# Editing a minibinder against an HPt domain-containing protein

The target is an HPt domain-containing protein from Chitinophagaceae.

Target sequence: MPIQHPLIDLSYISEISGGDEGYIREVIGIFVDTMATGMLKLSDLIRNNGDFEDIHKQAHFLKSSAGIIKITGVYDSLVKIDGLAKQRTGLDEIKQSLNLIITNYNEALPFLIAGRA

Starting binder sequence: DEERREELRQVLETVRRLMKESSIDSEESRKEVIKQVIKEVGKDEDMEDMVEEFIYRFKELKEYREEREGSEPSNSRLKRIFEVAAIEIFQDYL

Predicted starting complex, target first:
């Protein structure tokens, strides 16, 4: 395991890849690149009253990445944003979920950066 | 769930094998490779939706990486992006 942090669970990608540490480090790099830009886009959409369809599409996209490199609470919060945006409702709850994602992602990020290829 | 993890491991191995045999340099070649993966895993029923989602995801992951690195990914990195996009799509269909 290239990283140990309470919020980061690499066991899923490790099992999928057969414990290939070099591969896992490359996947972490792809994840960091995706989340760095993708989270800014999601945040801008939510905070600037973007269309619910756009929020849904972006949350759905990031959710799939968060299902592979797991950070506590991030996947579940993206599921909630995705579902609420799809229903075109719950902007306050969407904002609360975004704040949780940002908090946990920012806490995990330095360790992910240190662990990438 | 352990069964899901084993299925995704099988997807990854299938993708790696097929990319040794085929180019992924064009969108058309990437479509052909992912179609074969879907067939071998037994998800033909979802073929059209999965191919569409995969092509979009591959493009988006590639663009995000280009933005962060400031240059087009190497062939080696494109293969990793292909693998990651495939795993991410299949987790929703398995």
């Amino acid at each position: 395991m290239p990283i140990q942090h309470p919020l980061i669970d690499l066991s899923y990608i490790s099992e999928i890849s057969g414990g290939d540490e070099g591969y896992i480090r490359e996947v972490i790099g792809i994840f960091v690149d995706t989340m760095a830009t993708g989270m800014l886009k999601l945040s801008d959409l939510i905070r600037n009253n973007g269309d619910f369809e756009d929020i849904h599409k972006q949350a759905h996209f990031l959710k799939s990445s968060a299902g592979i490199i797991k950070i506590t609470g991030v996947y579940d919060s993206l599921v909630k944003i995705d579902g609420l945006a799809k229903q075109r409702t719950g902007l306050d709850e969407i904002k609360q979920s975004l704040n949780l994602i940002i908090t946990n992602y920012n806490e995990a990020l330095p360790f992910l950066i240190a662990g990438r290829a | 769930d352990e069964e899901r993890r084993e299925e995704l491991r099988q997807v990854l191995e299938t993708v790696r094998r097929l990319m040794k045999e085929s180019s992924i340099d064009s969108e058309e070649s990437r479509k052909e490779v992912i179609k074969q993966v879907i067939k071998e895993v037994g998800k033909d029923e979802d073929m059209e939706d999965m191919v569409e989602e995969f092509i979009y995801r591959f493009k988006e992951l590639k663009e995000y990486r280009e933005e962060r690195e400031g240059s087009e990914p190497s062939n080696s990195r494109l293969k990793r992006i292909f693998e990651v996009a495939a795993i991410e799509i299949f987790q929703d269909y398995l």

All structures and binding outcomes here are computed predictions, not measurements.

## Helix 4 and the target's Glu26 and Ile30

What does Ser76Arg, in the binder's helix 4, do to the starting design?

Prediction: The edit is expected to enhance affinity. Ser76 has no lasting contact with the target, whereas the longer, positively charged arginine forms a salt bridge with the target's Glu26. That added charge pairing probably explains the gain. This mutant becomes the parent sequence, the best design so far, against which new mutants are compared.

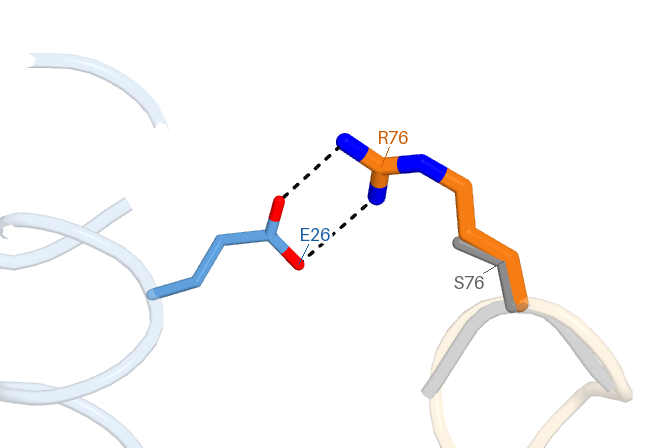
Ser76Arg beside the target's Glu26, with the old side chain in gray, the new one in orange and target residues in blue. Here and below, any dashes link polar atoms that lie close in one sampled model; the text follows the consensus of the predictions, so the two can differ.

How do Arg77Gln and Val84Tyr, both in helix 4, fare together?

Prediction: The pair brings a predicted gain. Gln77 gives up the salt bridge that Arg77 makes with the target's Glu26. Val84 rests against the target's Val27 and Ile30; tyrosine keeps both, reaches the target's Phe31, Ser65 and Ile68, and hydrogen-bonds to that serine. A ring with a polar tip plausibly suits this largely nonpolar patch, though neither edit is tested alone. The binder's Gln91 also gains a hydrogen bond to the target's Tyr12. Both edits join the parent sequence.

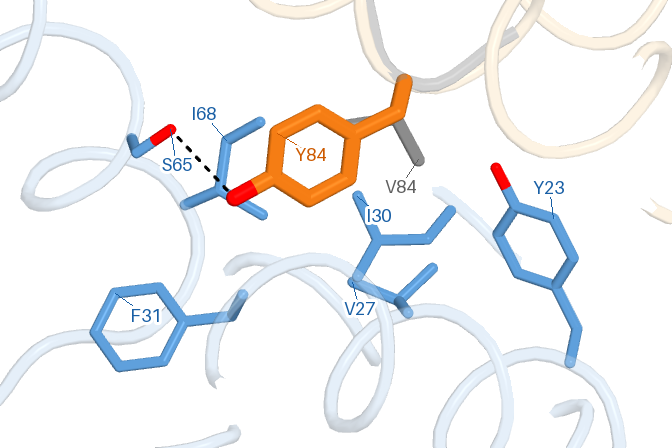
Val84Tyr among the target's Tyr23, Val27, Ile30, Phe31, Ser65 and Ile68.

## Around the target's Tyr12, Ile16 and Tyr23

What follows from Arg9Lys in helix 1 with Gln91Glu in helix 4?

Prediction: A large loss is predicted, so the parent sequence stands. Lys9 retains arginine's contact with the target's Ile16 and adds the target's Glu15. Gln91 hydrogen-bonds to the target's Tyr12 and to the backbone of its Ser64, but glutamate keeps only the Tyr12 bond. The missing backbone bond is a possible cause, although this mutant cannot separate the two edits.

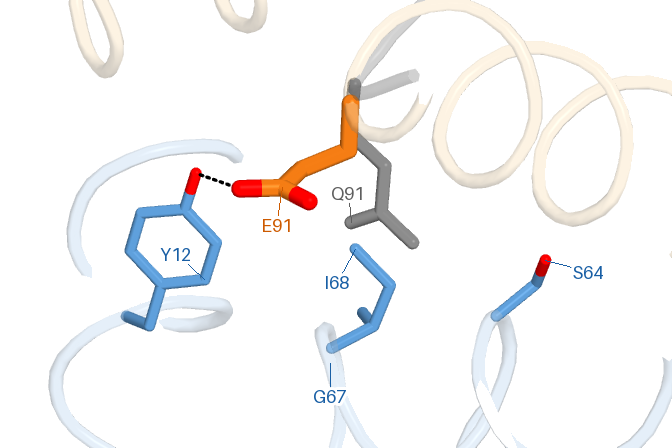
Gln91Glu with the target's Tyr12, Ser64, Gly67 and Ile68.

What about Leu12Phe in helix 1 with Glu60Asp in helix 3?

Prediction: This mutant is predicted to be strongly deleterious and is set aside. Like leucine, Phe12 lies against the target's Ile16, Ser17 and Tyr23, and the shorter Asp60 still meets the target's Phe61. Elsewhere, the binder's Tyr56 loses the target's Phe61, and its Tyr84 loses the target's Phe31. With the edited residues keeping their partners, a shift in overall fit may be responsible.

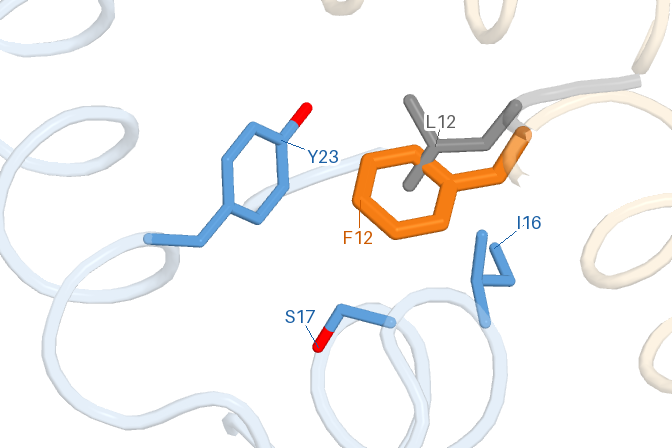
Leu12Phe beside the target's Ile16, Ser17 and Tyr23.

How does the complex respond to Ile87Gln in helix 4?

Prediction: The edit is expected to reduce affinity and is not kept. Ile87 sits against the target's Ile16 and Ile68. Glutamine leaves Ile68 and forms hydrogen bonds to the target's Tyr23 and Ile16 backbone, while the binder's Leu12 loses touch with that same Ile16. The new bonds apparently do not repay the cost of putting a polar group in a hydrophobic cluster.

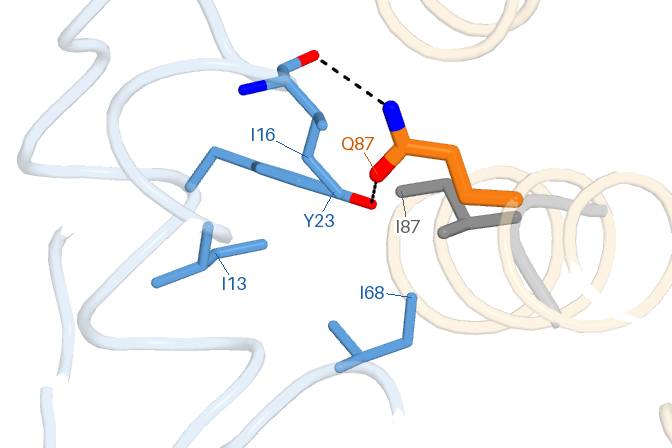
Ile87Gln among the target's Ile13, Ile16, Tyr23 and Ile68.

What is the effect of Glu69Lys in helix 3 with Gln91Tyr in helix 4?

Prediction: The edits are predicted to destabilize the complex greatly, and neither is retained. Position 69 trades one like-charge neighbor for another: glutamate is near the target's Asp33, and lysine is near its Arg116. Tyr91 contacts the target's Tyr12, Gly67, Ile68 and Tyr75 but makes neither of glutamine's hydrogen bonds. The binder's Tyr84 also loses its bond to the target's Ser65. The wider packing may be a poor substitute for those polar links.

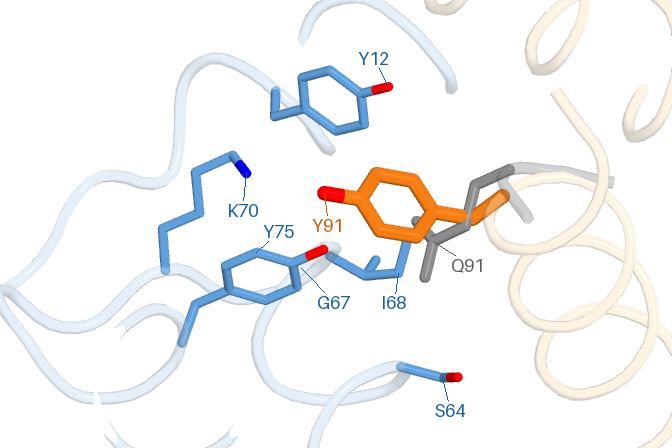
Gln91Tyr with the target's Tyr12, Ser64, Gly67, Ile68, Lys70 and Tyr75.

Where do Arg80Ala and Gln91Met, both in helix 4, leave the design?

Prediction: The result is a large predicted loss, and the parent sequence is unchanged. Arg80 lies along the target's Tyr23 and forms a salt bridge with its Glu26, whereas alanine only grazes the surface. Met91 nestles against the target's Ser64, Gly67 and Ile68 without glutamine's hydrogen bonds. Each edit removes a polar anchor, so either could contribute.

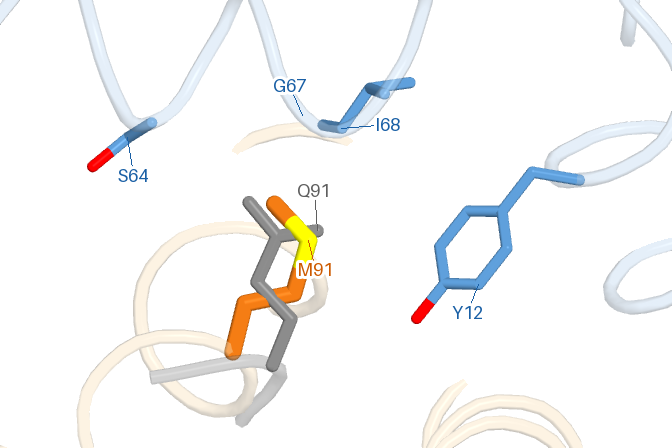
Gln91Met near the target's Tyr12, Ser64, Gly67 and Ile68.

## Across helices 1, 3 and 4

What happens with Arg16His in helix 1 and Tyr64His in helix 3?

Prediction: The combination is predicted to be deleterious and is dropped. Arg16 only brushes the target's Asp20 and Tyr23, and His16 makes no stable contact. Tyr64 covers the target's Thr34, Thr37, Gly38 and Phe61 and hydrogen-bonds to its Gln58. The smaller His64 loses Gly38 and the hydrogen bond, but these contacts alone do not establish the cause.

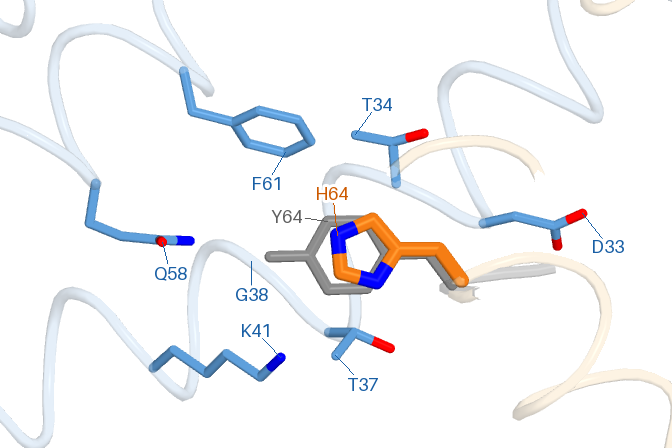
Tyr64His facing the target's Asp33, Thr34, Thr37, Gly38, Lys41, Gln58 and Phe61.

What does the helix 4 edit Gln91Glu do by itself?

Prediction: It is expected to reduce affinity sharply, so Gln91 stays. Glutamate again holds the target's Tyr12 but loses the bond to the target's Ser64 backbone, and the binder's Tyr84 and Glu88 lose packing contacts. Glutamine's amide can donate a hydrogen bond to a backbone carbonyl, which a charged carboxylate cannot. That likely matters here, and this edit could account for the earlier loss without help from Arg9Lys.

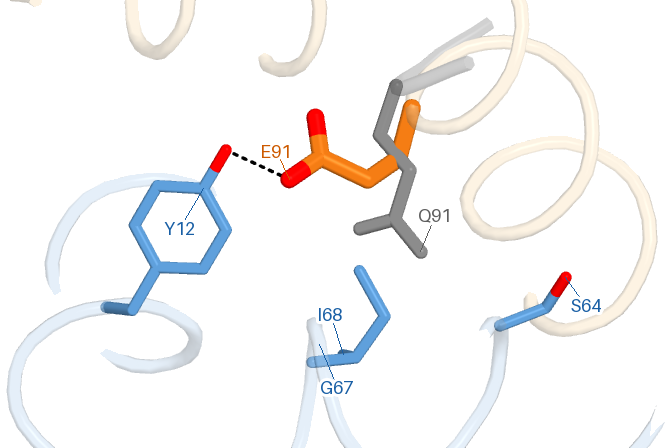
Gln91Glu as a single edit, with the target's Tyr12, Ser64, Gly67 and Ile68.

How do Glu53Asn and Leu61Tyr in helix 3 combine with Ile87Val and Glu88Tyr in helix 4?

Prediction: Together they give a large predicted loss, and none is kept. Asn53 gives up a faint contact with the target's His60, and position 61 moves from the target's Thr34 to its Ile30. The shorter Val87 loses the target's Ile16 and hardly reaches its Ile68. Tyr88 meets the target's Phe61, Ser64 and Ile68 but lacks glutamate's hydrogen bonds to the target's Ser65 side chain and backbone. Thinner packing and lost bonds are both plausible causes.

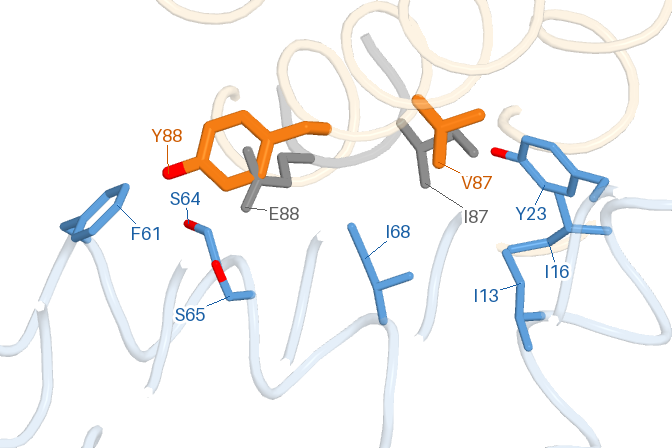
Glu88Tyr and Ile87Val with the target's Ile13, Ile16, Tyr23, Phe61, Ser64, Ser65 and Ile68.

What comes of Arg5Ile in helix 1, Arg57Phe and Arg68Asp in helix 3, and Gln91Phe in helix 4?

Prediction: The mutant is predicted to be highly deleterious, leaving the parent sequence in place. Ile5 forfeits a salt bridge with the target's Glu15, and Phe57 a hydrogen bond to the target's Phe61 backbone. Asp68 turns a salt bridge with the target's Asp33 into a meeting of like charges. Phe91 packs much as tyrosine does, without either of glutamine's bonds. Every edit removes a polar interaction, so none can be singled out.

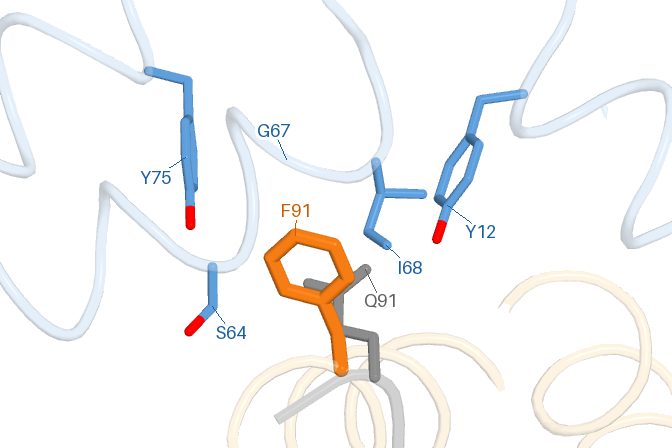
Gln91Phe beside the target's Tyr12, Ser64, Gly67, Ile68 and Tyr75.

How does Leu12Phe in helix 1 fare alone?

Prediction: The edit is predicted to destabilize the complex and is discarded. Phenylalanine keeps leucine's target partners, Ile16, Ser17 and Tyr23, yet the binder's Tyr56 and Tyr84 again lose the target's Phe61 and Phe31, respectively. The bulkier ring may nudge the binder out of position. The loss is smaller than with Glu60Asp present, suggesting that aspartate adds a cost in that pairing.

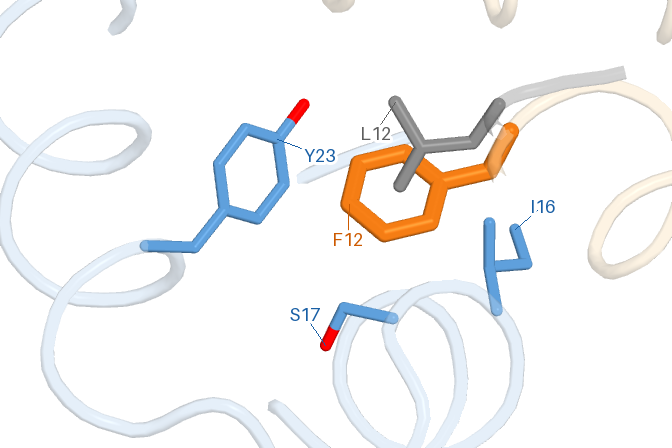
Leu12Phe as a single edit, with the target's Ile16, Ser17 and Tyr23.

## Helix 3 and the rim of the interface

What does Leu61Phe in helix 3 do?

Prediction: A steep drop in affinity is expected, and leucine is retained. Leu61 touches the target's Thr34, and phenylalanine extends to the target's Ile30 and Phe61 as well. However, the binder's Arg57 loses its bond to the target's Phe61 backbone, and its Tyr84 loses packing against the target's Phe31 and Ser65. The ring probably crowds its neighbors, which would also fit the mutant containing Leu61Tyr.

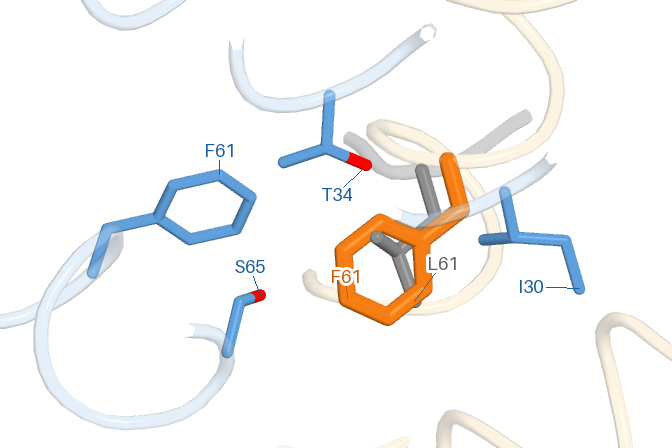
Leu61Phe among the target's Ile30, Thr34, Phe61 and Ser65.

What is the outcome of Glu67Ser in helix 3?

Prediction: The edit is predicted to be neutral, and the parent sequence keeps glutamate. Glu67 only skims the target's Thr37, and serine has no persistent contact, so little seems to be at stake at this edge.

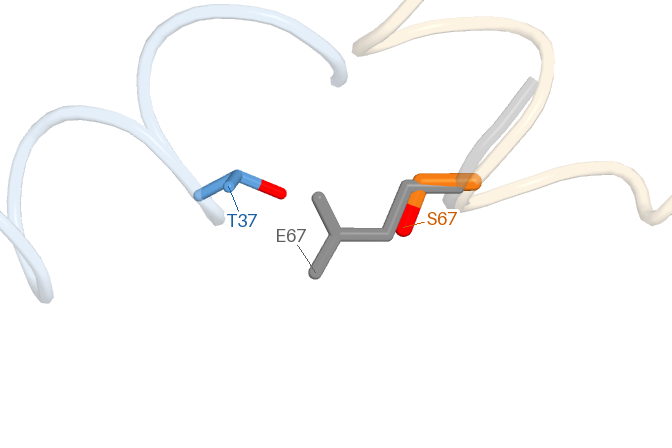
Glu67Ser near the target's Thr37.

What results from Arg16Lys in helix 1 with Glu60Ala, Tyr64Ala and Arg65His in helix 3?

Prediction: The set is predicted to be beneficial and becomes the parent sequence. Lys16 and His65 remain marginal, near the target's Tyr23 and Asp33, respectively. Ala60 still touches the target's Phe61, while Ala64 exchanges tyrosine's broad contacts and hydrogen bond for the target's Asp33. The binder's Ile81 now meets the target's Ile30, and its Glu83 hydrogen-bonds to the target's Tyr23, though its Ile87 loses the target's Ile16.

Smaller side chains may let the helices settle differently, but no single edit can take the credit. Evidently Tyr64's contacts are dispensable in this setting, so their loss is an incomplete explanation for the Tyr64His mutant.

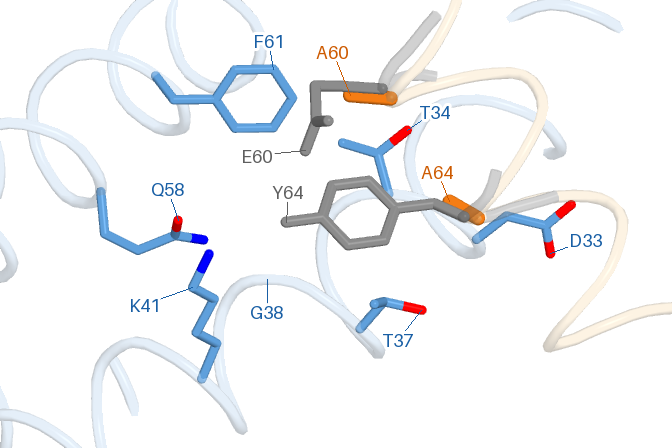
Tyr64Ala and Glu60Ala facing the target's Asp33, Thr34, Thr37, Gly38, Lys41, Gln58 and Phe61.

How does Glu83Pro in helix 4 affect the complex?

Prediction: It is predicted to destabilize the complex severely and is not adopted. Proline still touches the target's Tyr23 but loses glutamate's hydrogen bond to it. The binder's Arg76 and Arg80 also lose their salt bridges with the target's Glu26. Proline lacks the backbone NH that a helix relies on, so it may distort this whole stretch.

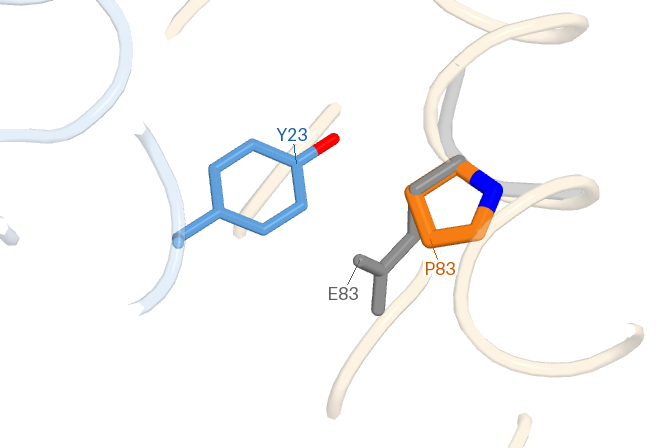
Glu83Pro beside the target's Tyr23.

## What the target wants from a binder

The best design carries Arg16Lys, Glu60Ala, Tyr64Ala, Arg65His, Ser76Arg, Arg77Gln and Val84Tyr. It shows a large predicted gain over the start, with a confidently modelled interface.

Final binder sequence: DEERREELRQVLETVKRLMKESSIDSEESRKEVIKQVIKEVGKDEDMEDMVEEFIYRFKALKEAHEEREGSEPSNRQLKRIFEYAAIEIFQDYL

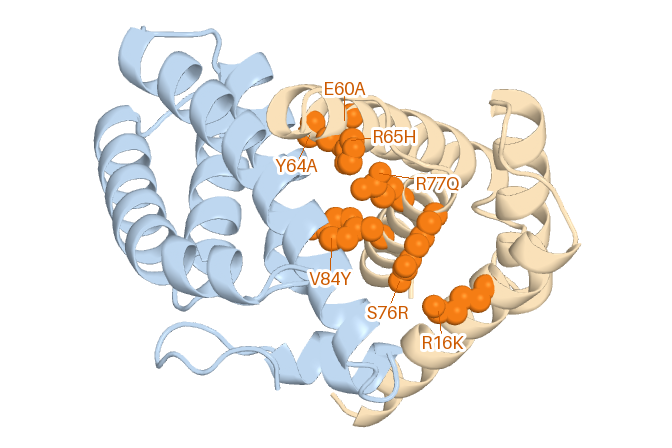
The whole final complex, with the target in pale blue, the binder in pale orange and side chains that differ from the start as orange spheres.

The predictions favor an unbroken helix 4 with a hydrophobic center and polar anchors on either side. The binder's Arg76 and Arg80 pair with the target's Glu26, and its Glu83 bonds to the target's Tyr23. Centrally, the binder's Tyr84 covers the patch around the target's Ile30, and its nonpolar Ile87 meets the target's Ile68. Beyond them, the binder's Glu88 bonds to the target's Ser65, and its Gln91 amide links the target's Tyr12 and Ser64 backbone.

On helices 1 and 3, the predictions favor leucine over an aromatic ring at binder positions 12 and 61, and accept alanine at 60 and 64. The binder's Arg5, Arg57 and Arg68 supply polar contacts, though their separate worth is untested. The changes to avoid are proline at 83, glutamine at 87 and glutamate at 91, and probably any bulky replacement that gains packing at the expense of the hydrogen bonds around the target's Ser64 and Ser65.